Researcher: An arginine stands out from the target's sheet, beside acidic residues and stretches of small side chains. The target is an ACT domain-containing protein from Mycobacteriaceae, and the binder is a nanobody.

Target sequence: MERCEPHALTVEFDSSDHTQTLLRFAADLHRRRITITALSFTVPATERVRIDAEFIATGRQALTAQRTLQGRIGVLRTALRVPV

Starting nanobody: DVQLVESGGGLVQAGGSLRLSCAASGFIRFELYMYWGRQAPGKGREWVSDIDLVFGPIYYASSVKGRFTISRDNAKNTLYLQMNNLKPEDTALYYCVKSGFARYRRLKVWGQGTQVTVSS

Structure prediction before any mutation:
């Protein structure tokens, strides 16, 4: 049985539709029943969006969320981390 | 508990160099960025350079690109700013920032800064 633990997921997007990118990210996590506990939304350049999210989930839930985002058009890279 | 302590500031003639250090003690659960900012007397804060702790990219403000180099020593938990070809307009209080998540919220931790003064 997998335990729920804190995770952080960072995603960088190639997108100029910044707000829609945020909405889609949140929807992807919500569909997986993941409760976001902290979020940072940054637009470092006109066609770049960065989202950093902390959430509580099982390792399987977190990995599935990462894989779902990796398959979306416009996702440049992802990093999934657990507490050190 | 995270603390940041900057050092390496001082008085230097134009064209000179200084190396700033930012020693971090303690941890943020999920670190995101470390960066240098500066504040000249009577002016607002200016972002100088950052290092993305997740993906690794380094960025510079256009006013310092080519002259300043940010680097990090993970073993010492220390961020550096090598400043070359200093100009009087670089005179400022230089401070470092670490950003990350801590127990259900995003956290930024600021150092108190180190003064750099460049004489003409």
């Amino acid at each position: 049985m997998e335990r729920c633990e804190p995770h952080a997921l960072t995603v960088e997007f190639d997108s100029s539709d910044h707000t829609q990118t945020l909405l889609r990210f949140a929807a992807d996590l919500h569909r997986r029943r993941i409760t976001i506990t902290a979020l940072s939304f940054t637009v470092p350049a006109t066609e770049r969006v960065r989202i950093d999210a902390e959430f509580i989930a099982t390792g399987r839930q977190a990995l599935t969320a990462q894989r779902t985002l990796q398959g979306r058009i416009g996702v440049l890279r992802t990093a999934l981390r657990v507490p050190v | 508990d995270v603390q940041l302590v900057e050092s390496g500031g001082g008085l230097v003639q134009a064209g000179g160099s200084l190396r700033l250090s930012c020693a971090a003690s303690g941890f943020i659960r999920f670190e995101l960025y470390m960066y240098w900012g500066r504040q000249a007397p009577g002016k607002g804060r200016e972002w100088v350079s950052d290092i993305d702790l997740v993906f690794g990219p380094i960025y510079y403000a256009s006013s310092v690109k080519g002259r300043f180099t940010i680097s990090r020593d993970n073993a010492k938990n220390t961020l550096y700013l090598q400043m070359n070809n200093l100009k009087p307009e670089d005179t400022a209080l230089y401070y470092c920032v670490k950003s990350g998540f801590a127990r259900y919220r995003r956290l930024k931790v600021w150092g108190q800064g180190t003064q750099v003064t460049v004489s003409s």

How do they meet?

Modeller: That arginine, target R50, forms a salt bridge with binder D52, numbering each chain sequentially rather than by an antibody scheme. The target has its own D52, which binder L32 touches. Binder aromatics spread across the sheet: F30 from CDR1, F55 from CDR2, and F101 and Y104 from CDR3. Every structure, gain, loss and tie here is computed rather than measured. Each variant is compared with its parent, the best design up to that point.

Researcher: What does L32R+F55Y do to the binder?

Modeller: Predicted affinity falls sharply. In the parent, L32 rests against target D52, and F55 covers target T10, R77, T78 and A79. The variant adds a charge and a hydroxyl at these contacts, but it cannot be placed reliably, so neither mutation can be singled out.

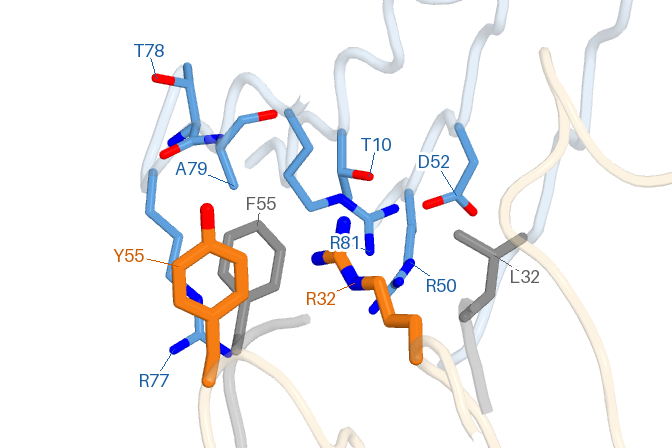
L32R+F55Y is laid onto the parent's pose, with old side chains gray, new ones orange, and target residues, including T10, D52 and R77, blue. Here and below, any dashes link polar atoms that lie close in one sampled model; the text follows the consensus of the predictions, so the two can differ.

Researcher: And L32I+Y33F+D52L+R106E?

Modeller: It scores far below the parent. Binder Y33 and D52 lose the groups that bond to target R50, while R106, which hydrogen-bonds to target S40, gives way to the opposite charge. Losing those polar links is a plausible cause, though the new contacts are uncertain.

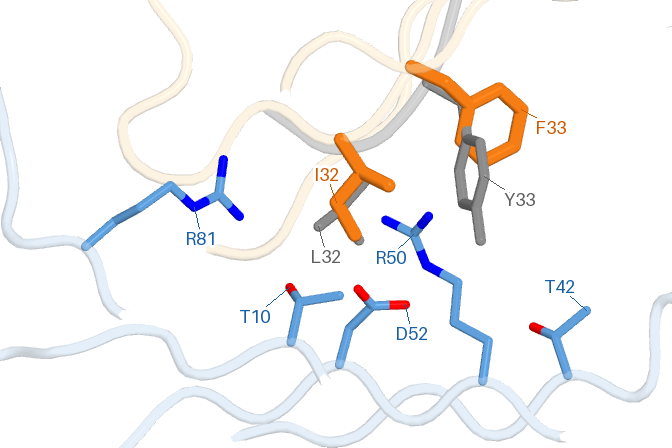
L32I+Y33F is overlaid on the parent's pose near target T10, R50 and D52.

Researcher: What about F30Y alone?

Modeller: It is expected to hurt badly. F30 nestles among target P6, H7, A8, E54 and R81 through P83. An added hydroxyl may be hard to accommodate in this parent, but there is no dependable pose to show why.

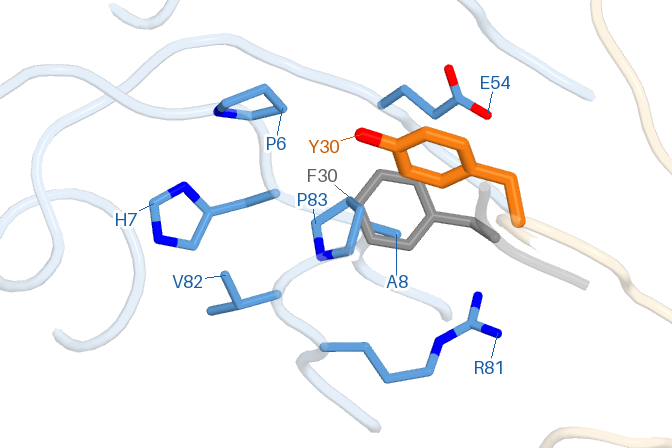
F30Y is shown among target P6, A8, E54 and R81.

Researcher: How does D52E+Y104H fare?

Modeller: The modelled interaction gets much weaker. Binder D52 pairs with target R50, and Y104 lies against target T37 and I56. Glutamate keeps the charge but reaches farther, which could upset the salt bridge. With both changed and the binding geometry unresolved, that remains a guess.

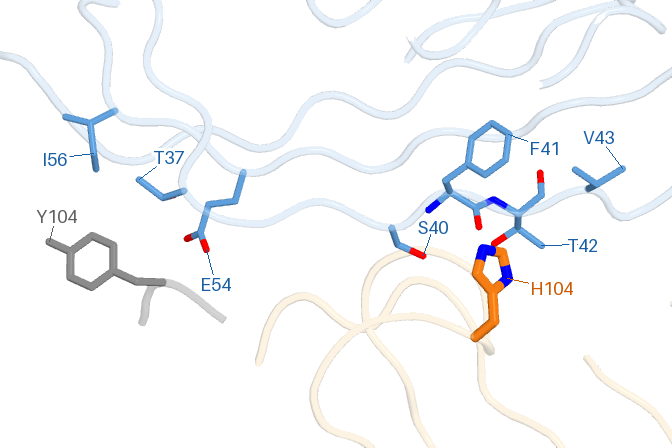
Y104H is superimposed on the parent's pose near target T37, E54 and I56.

Researcher: And P57G+Y104H?

Modeller: Predicted affinity rises, and this becomes the parent. H104 keeps the contacts with target T37 and I56 and adds a backbone hydrogen bond with target E54. In CDR2, P57 only grazes target R77, and G57 makes no lasting contact. The new bond or a more flexible loop could contribute. Histidine is tolerated here, which casts suspicion on D52E in the previous variant.

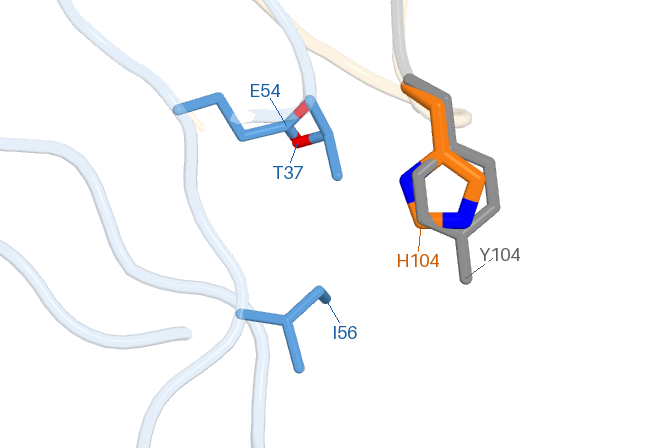
Y104H is shown beside target T37, E54 and I56.

Researcher: What does F30Y do in this parent?

Modeller: It is far inferior by the score. F30 still sits between target P6 through A8 and R81 through P83, whereas the tyrosine variant has no trustworthy placement. Carrying P57G+Y104H is not enough to accommodate it.

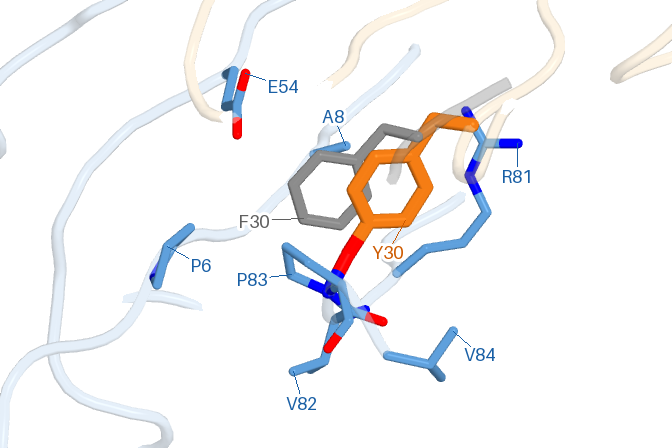
F30Y appears with target P6, A8, E54 and V82.

Researcher: What about F30Y+G100A+H104Y+R105G?

Modeller: Predicted affinity falls steeply. Besides altering the ring contacts at binder positions 30 and 104, this changes G100, which has no stable target contact, and R105, which skims target T37, A38 and E54. Removing one glycine and adding another might reshape CDR3, but the complex is too uncertain to tell.

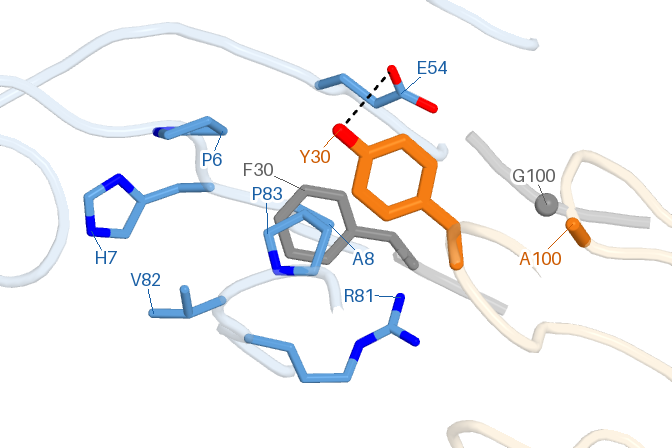
F30Y+G100A is shown with target P6, H7, E54 and R81.

Researcher: And L32V?

Modeller: The modelled interaction gets weaker. Leucine sits against target D52, while valine only brushes target R50, D52 and R81. The shorter side chain probably lacks the reach to pack against the sheet.

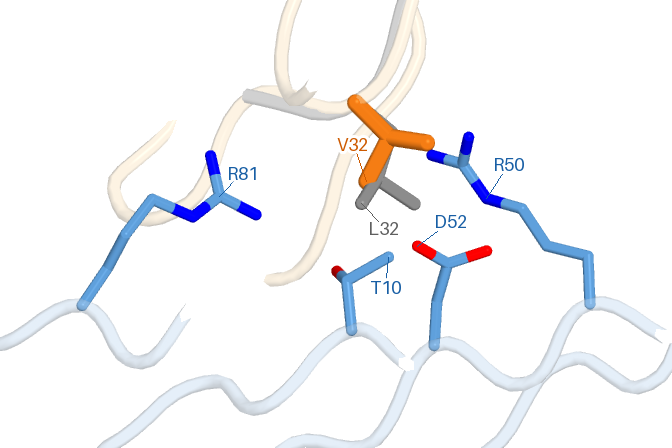
L32V is shown near target R50, D52 and R81.

Researcher: What happens with D52R+F55M?

Modeller: It scores far below the parent. Binder D52R replaces the partner of target R50 with a like charge, and F55M swaps the ring over target T10 and R77 through A79 for a flexible chain. Either could be costly, and no reliable pose emerges.

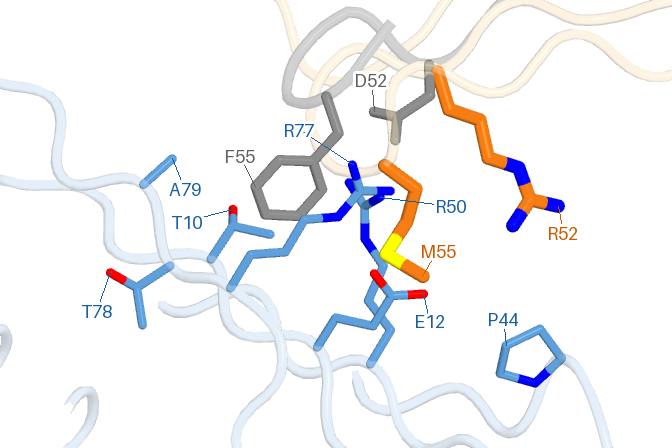
D52R+F55M is laid onto the parent's pose near target T10, R50 and R77.

Researcher: How about R105A?

Modeller: Predicted affinity is essentially unchanged, and the parent keeps R105. Arginine has only glancing contact with target T37, A38 and E54, and alanine still grazes the latter two. The long, charged side chain seems to contribute little, even near an acidic residue.

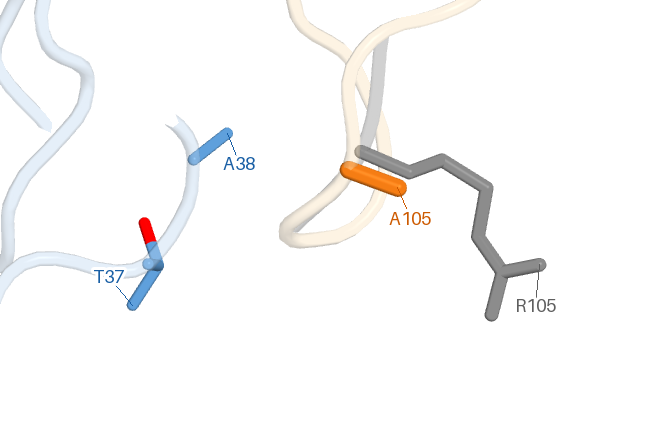
R105A is shown beside target T37 and A38.

Researcher: And R106Y?

Modeller: It is expected to help, and is carried forward. In this parent, R106 makes only faint contact with target S40, without the starting design's hydrogen bond. Tyrosine settles against that serine, so a broad ring may cover this spot more steadily than a flexible arginine.

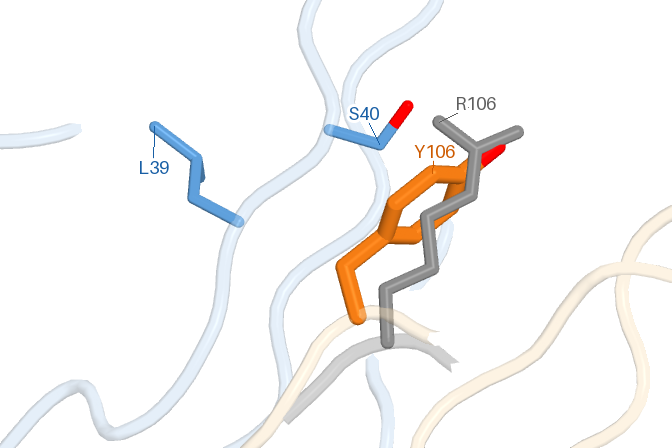
R106Y appears next to target L39 and S40.

Researcher: What does F55N+R105W do?

Modeller: The modelled interaction gets far weaker. F55 now spans target T10, E12 and R77 through A79, a surface that small, polar asparagine would struggle to cover. Tryptophan also adds bulk where R105 just reaches target A38 and E54. The variant's placement is unclear, leaving both explanations open.

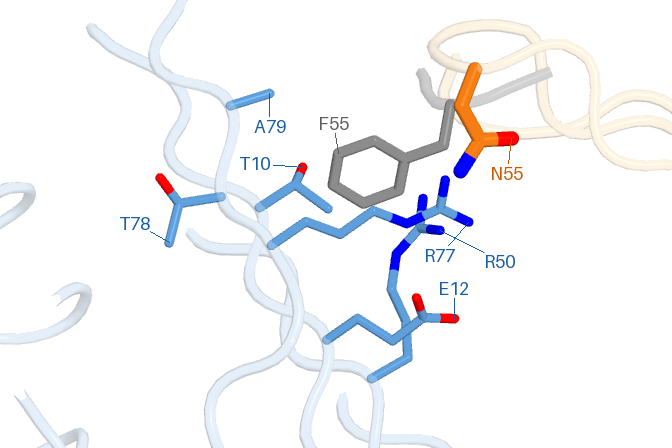
F55N is overlaid on the parent's pose by target T10, E12 and R77.

Researcher: What about L32R+Y33E?

Modeller: It scores below the parent. R32 retains the contact with target D52 and adds a salt bridge to it, and binder F55 gains contact with target R50. However, R32 also lies close to that positively charged R50, and repulsion may outweigh the gains. Neither E33 nor this parent's Y33 holds a steady target contact. A salt bridge has to be judged together with its neighbours.

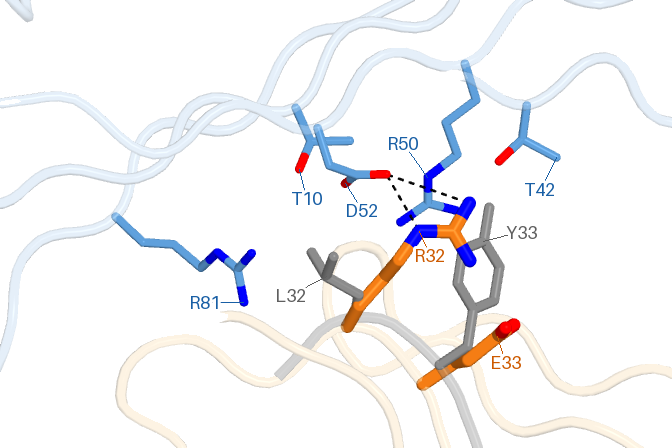
L32R+Y33E is shown near target R50, D52 and R81.

Researcher: And F30Y+Y33S+R103D+H104Y?

Modeller: It is superior by the score, and all four mutations pass into the parent. Y30 hydrogen-bonds to the backbone of target P6 and stays against target P6 through A8, R81 and V82, giving up E54 and P83. Y104 touches target T37 and I56 just as H104 does, the histidine's backbone bond being already absent. Binder positions 33 and 103 have no persistent contact before or after.

The new bond may help, but F30Y alone is strongly unfavorable in earlier parents, so its value seems to depend on the surrounding sequence. The contacts do not reveal which other change matters.

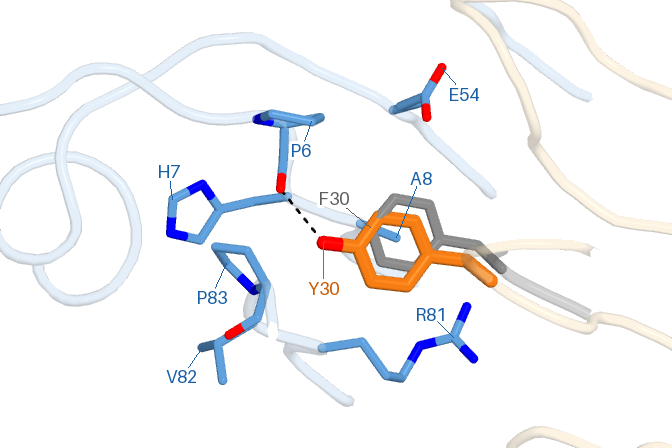
F30Y is shown amid target P6, H7, A8, R81 and V82.

Researcher: How does Y30F+E31I+F55L+F101Y fare?

Modeller: Predicted affinity falls a long way. Y30F removes the hydroxyl that bonds to target P6, and F55L removes a ring. E31I alters a residue with a backbone hydrogen bond to target R81, and F101Y adds a hydroxyl where the ring meets target A38, L39 and D52 through E54. Without a credible pose, the loss cannot be apportioned.

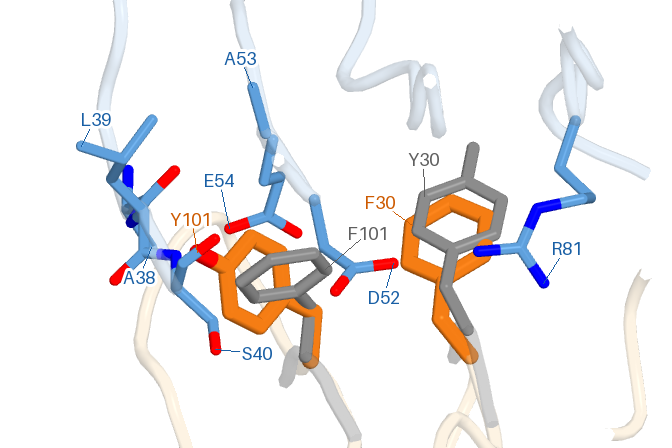
Y30F+F101Y is laid onto the parent's pose with target A38, L39, E54 and R81.

Researcher: What about L32F?

Modeller: It is expected to hurt greatly. Phenylalanine keeps leucine's contact with target D52 and also reaches target S40, so the contacts alone do not explain the loss. A rigid ring may fit this space less comfortably than leucine does.

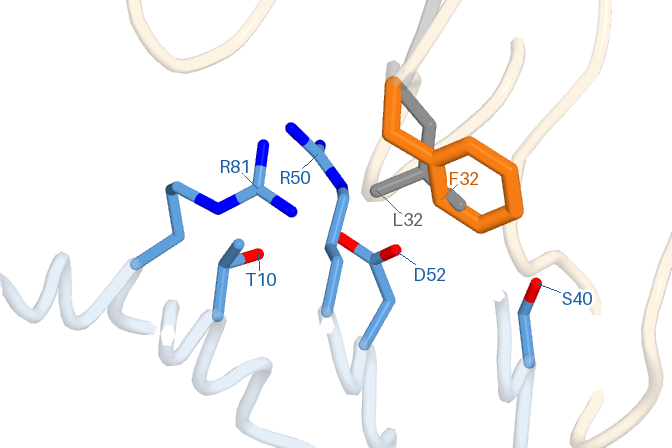
L32F is shown near target S40, R50 and D52.

Researcher: And Y30S+E31D+F101M+Y104F?

Modeller: It scores far below the parent. Serine gives up the ring lying against target P6 through A8, and methionine replaces the one over target A38 and L39. Lost aromatic packing is a reasonable suspect, but E31D and Y104F could contribute too, and the new contacts cannot be established.

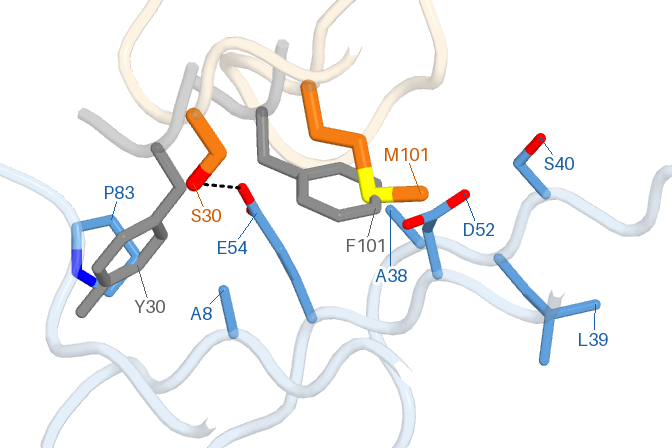
Y30S+F101M appears with target A8, A38, L39 and E54.

Researcher: What does Y30M+F55H do?

Modeller: The modelled interaction gets much weaker. Methionine cannot reproduce tyrosine's bond to target P6, and histidine offers a smaller, more polar ring to the patch around target T10 and A79. Both contacts may suffer, though the variant's arrangement is uncertain.

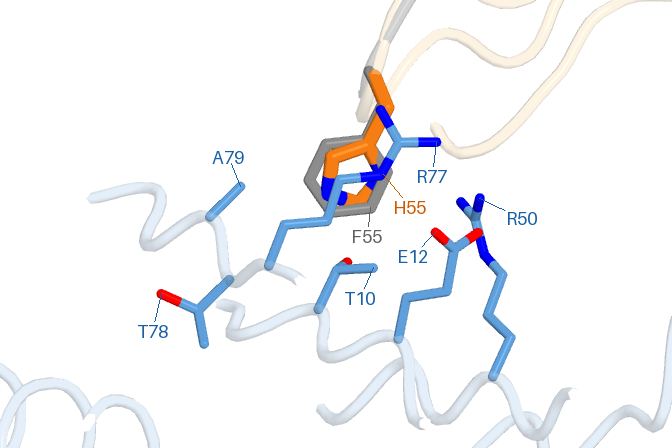
F55H is superimposed on the parent's pose near target T10, R77 and A79.

Researcher: And F55Y+Y59D?

Modeller: Predicted affinity falls heavily. F55Y adds a hydroxyl at the patch formed by target T10, E12 and R77 through A79. Y59 has no sustained target contact, though an aspartate there might disturb CDR2. No dependable pose distinguishes these possibilities.

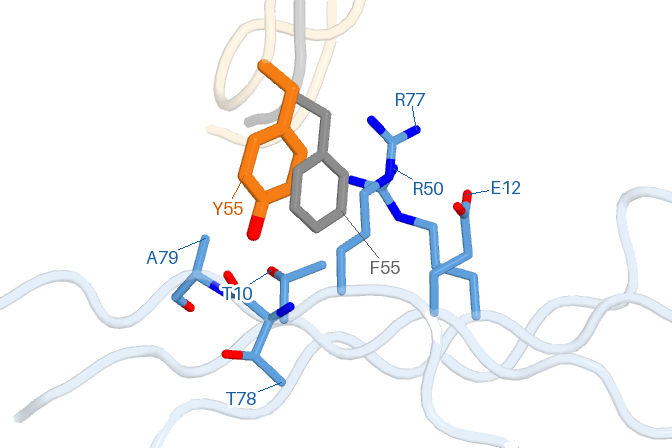
F55Y is overlaid on the parent's pose beside target T10, E12 and R77.

Researcher: Which design comes out best overall?

Modeller: The one carrying F30Y+Y33S+P57G+R103D+R106Y, with position 104 back at its original tyrosine. It scores far above the start, and its interface is predicted with confidence.

Final nanobody: DVQLVESGGGLVQAGGSLRLSCAASGFIRYELSMYWGRQAPGKGREWVSDIDLVFGGIYYASSVKGRFTISRDNAKNTLYLQMNNLKPEDTALYYCVKSGFADYRYLKVWGQGTQVTVSS

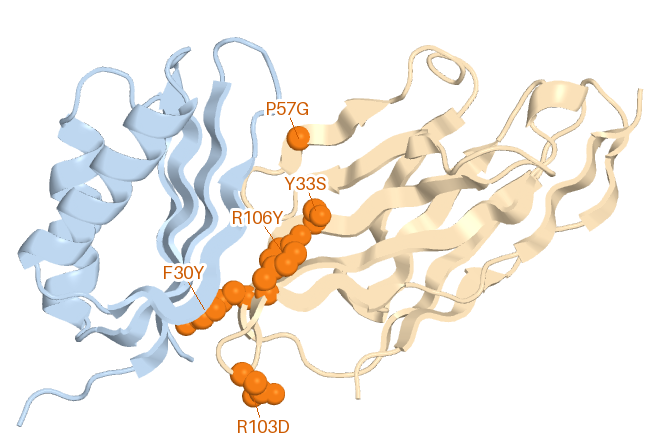
The whole final complex shows the target in pale blue and the binder in pale orange, with side chains that differ from the start as orange spheres.

Researcher: So what does this target want from a binder?

Modeller: The predictions favor aromatic rings spread over the sheet: F55 on target T10, E12 and R77 through A79, F101 on target A38, L39 and D52 through E54, and Y106 on target S40. Tyrosine or histidine at 104 suits target T37 and I56. Position 30 favors a ring beside target P6, with tyrosine accommodated only in some sequence settings.

They also favor keeping binder D52 opposite target R50, the backbone bond between binder E31 and target R81, and leucine at 32, where both smaller valine and larger phenylalanine lower predicted affinity. The side chain at binder 105 appears to add little.

They argue against placing positive charge near target R50 and against replacing binder D52, F55 or F101, although those warnings all rest on variants with several mutations at once.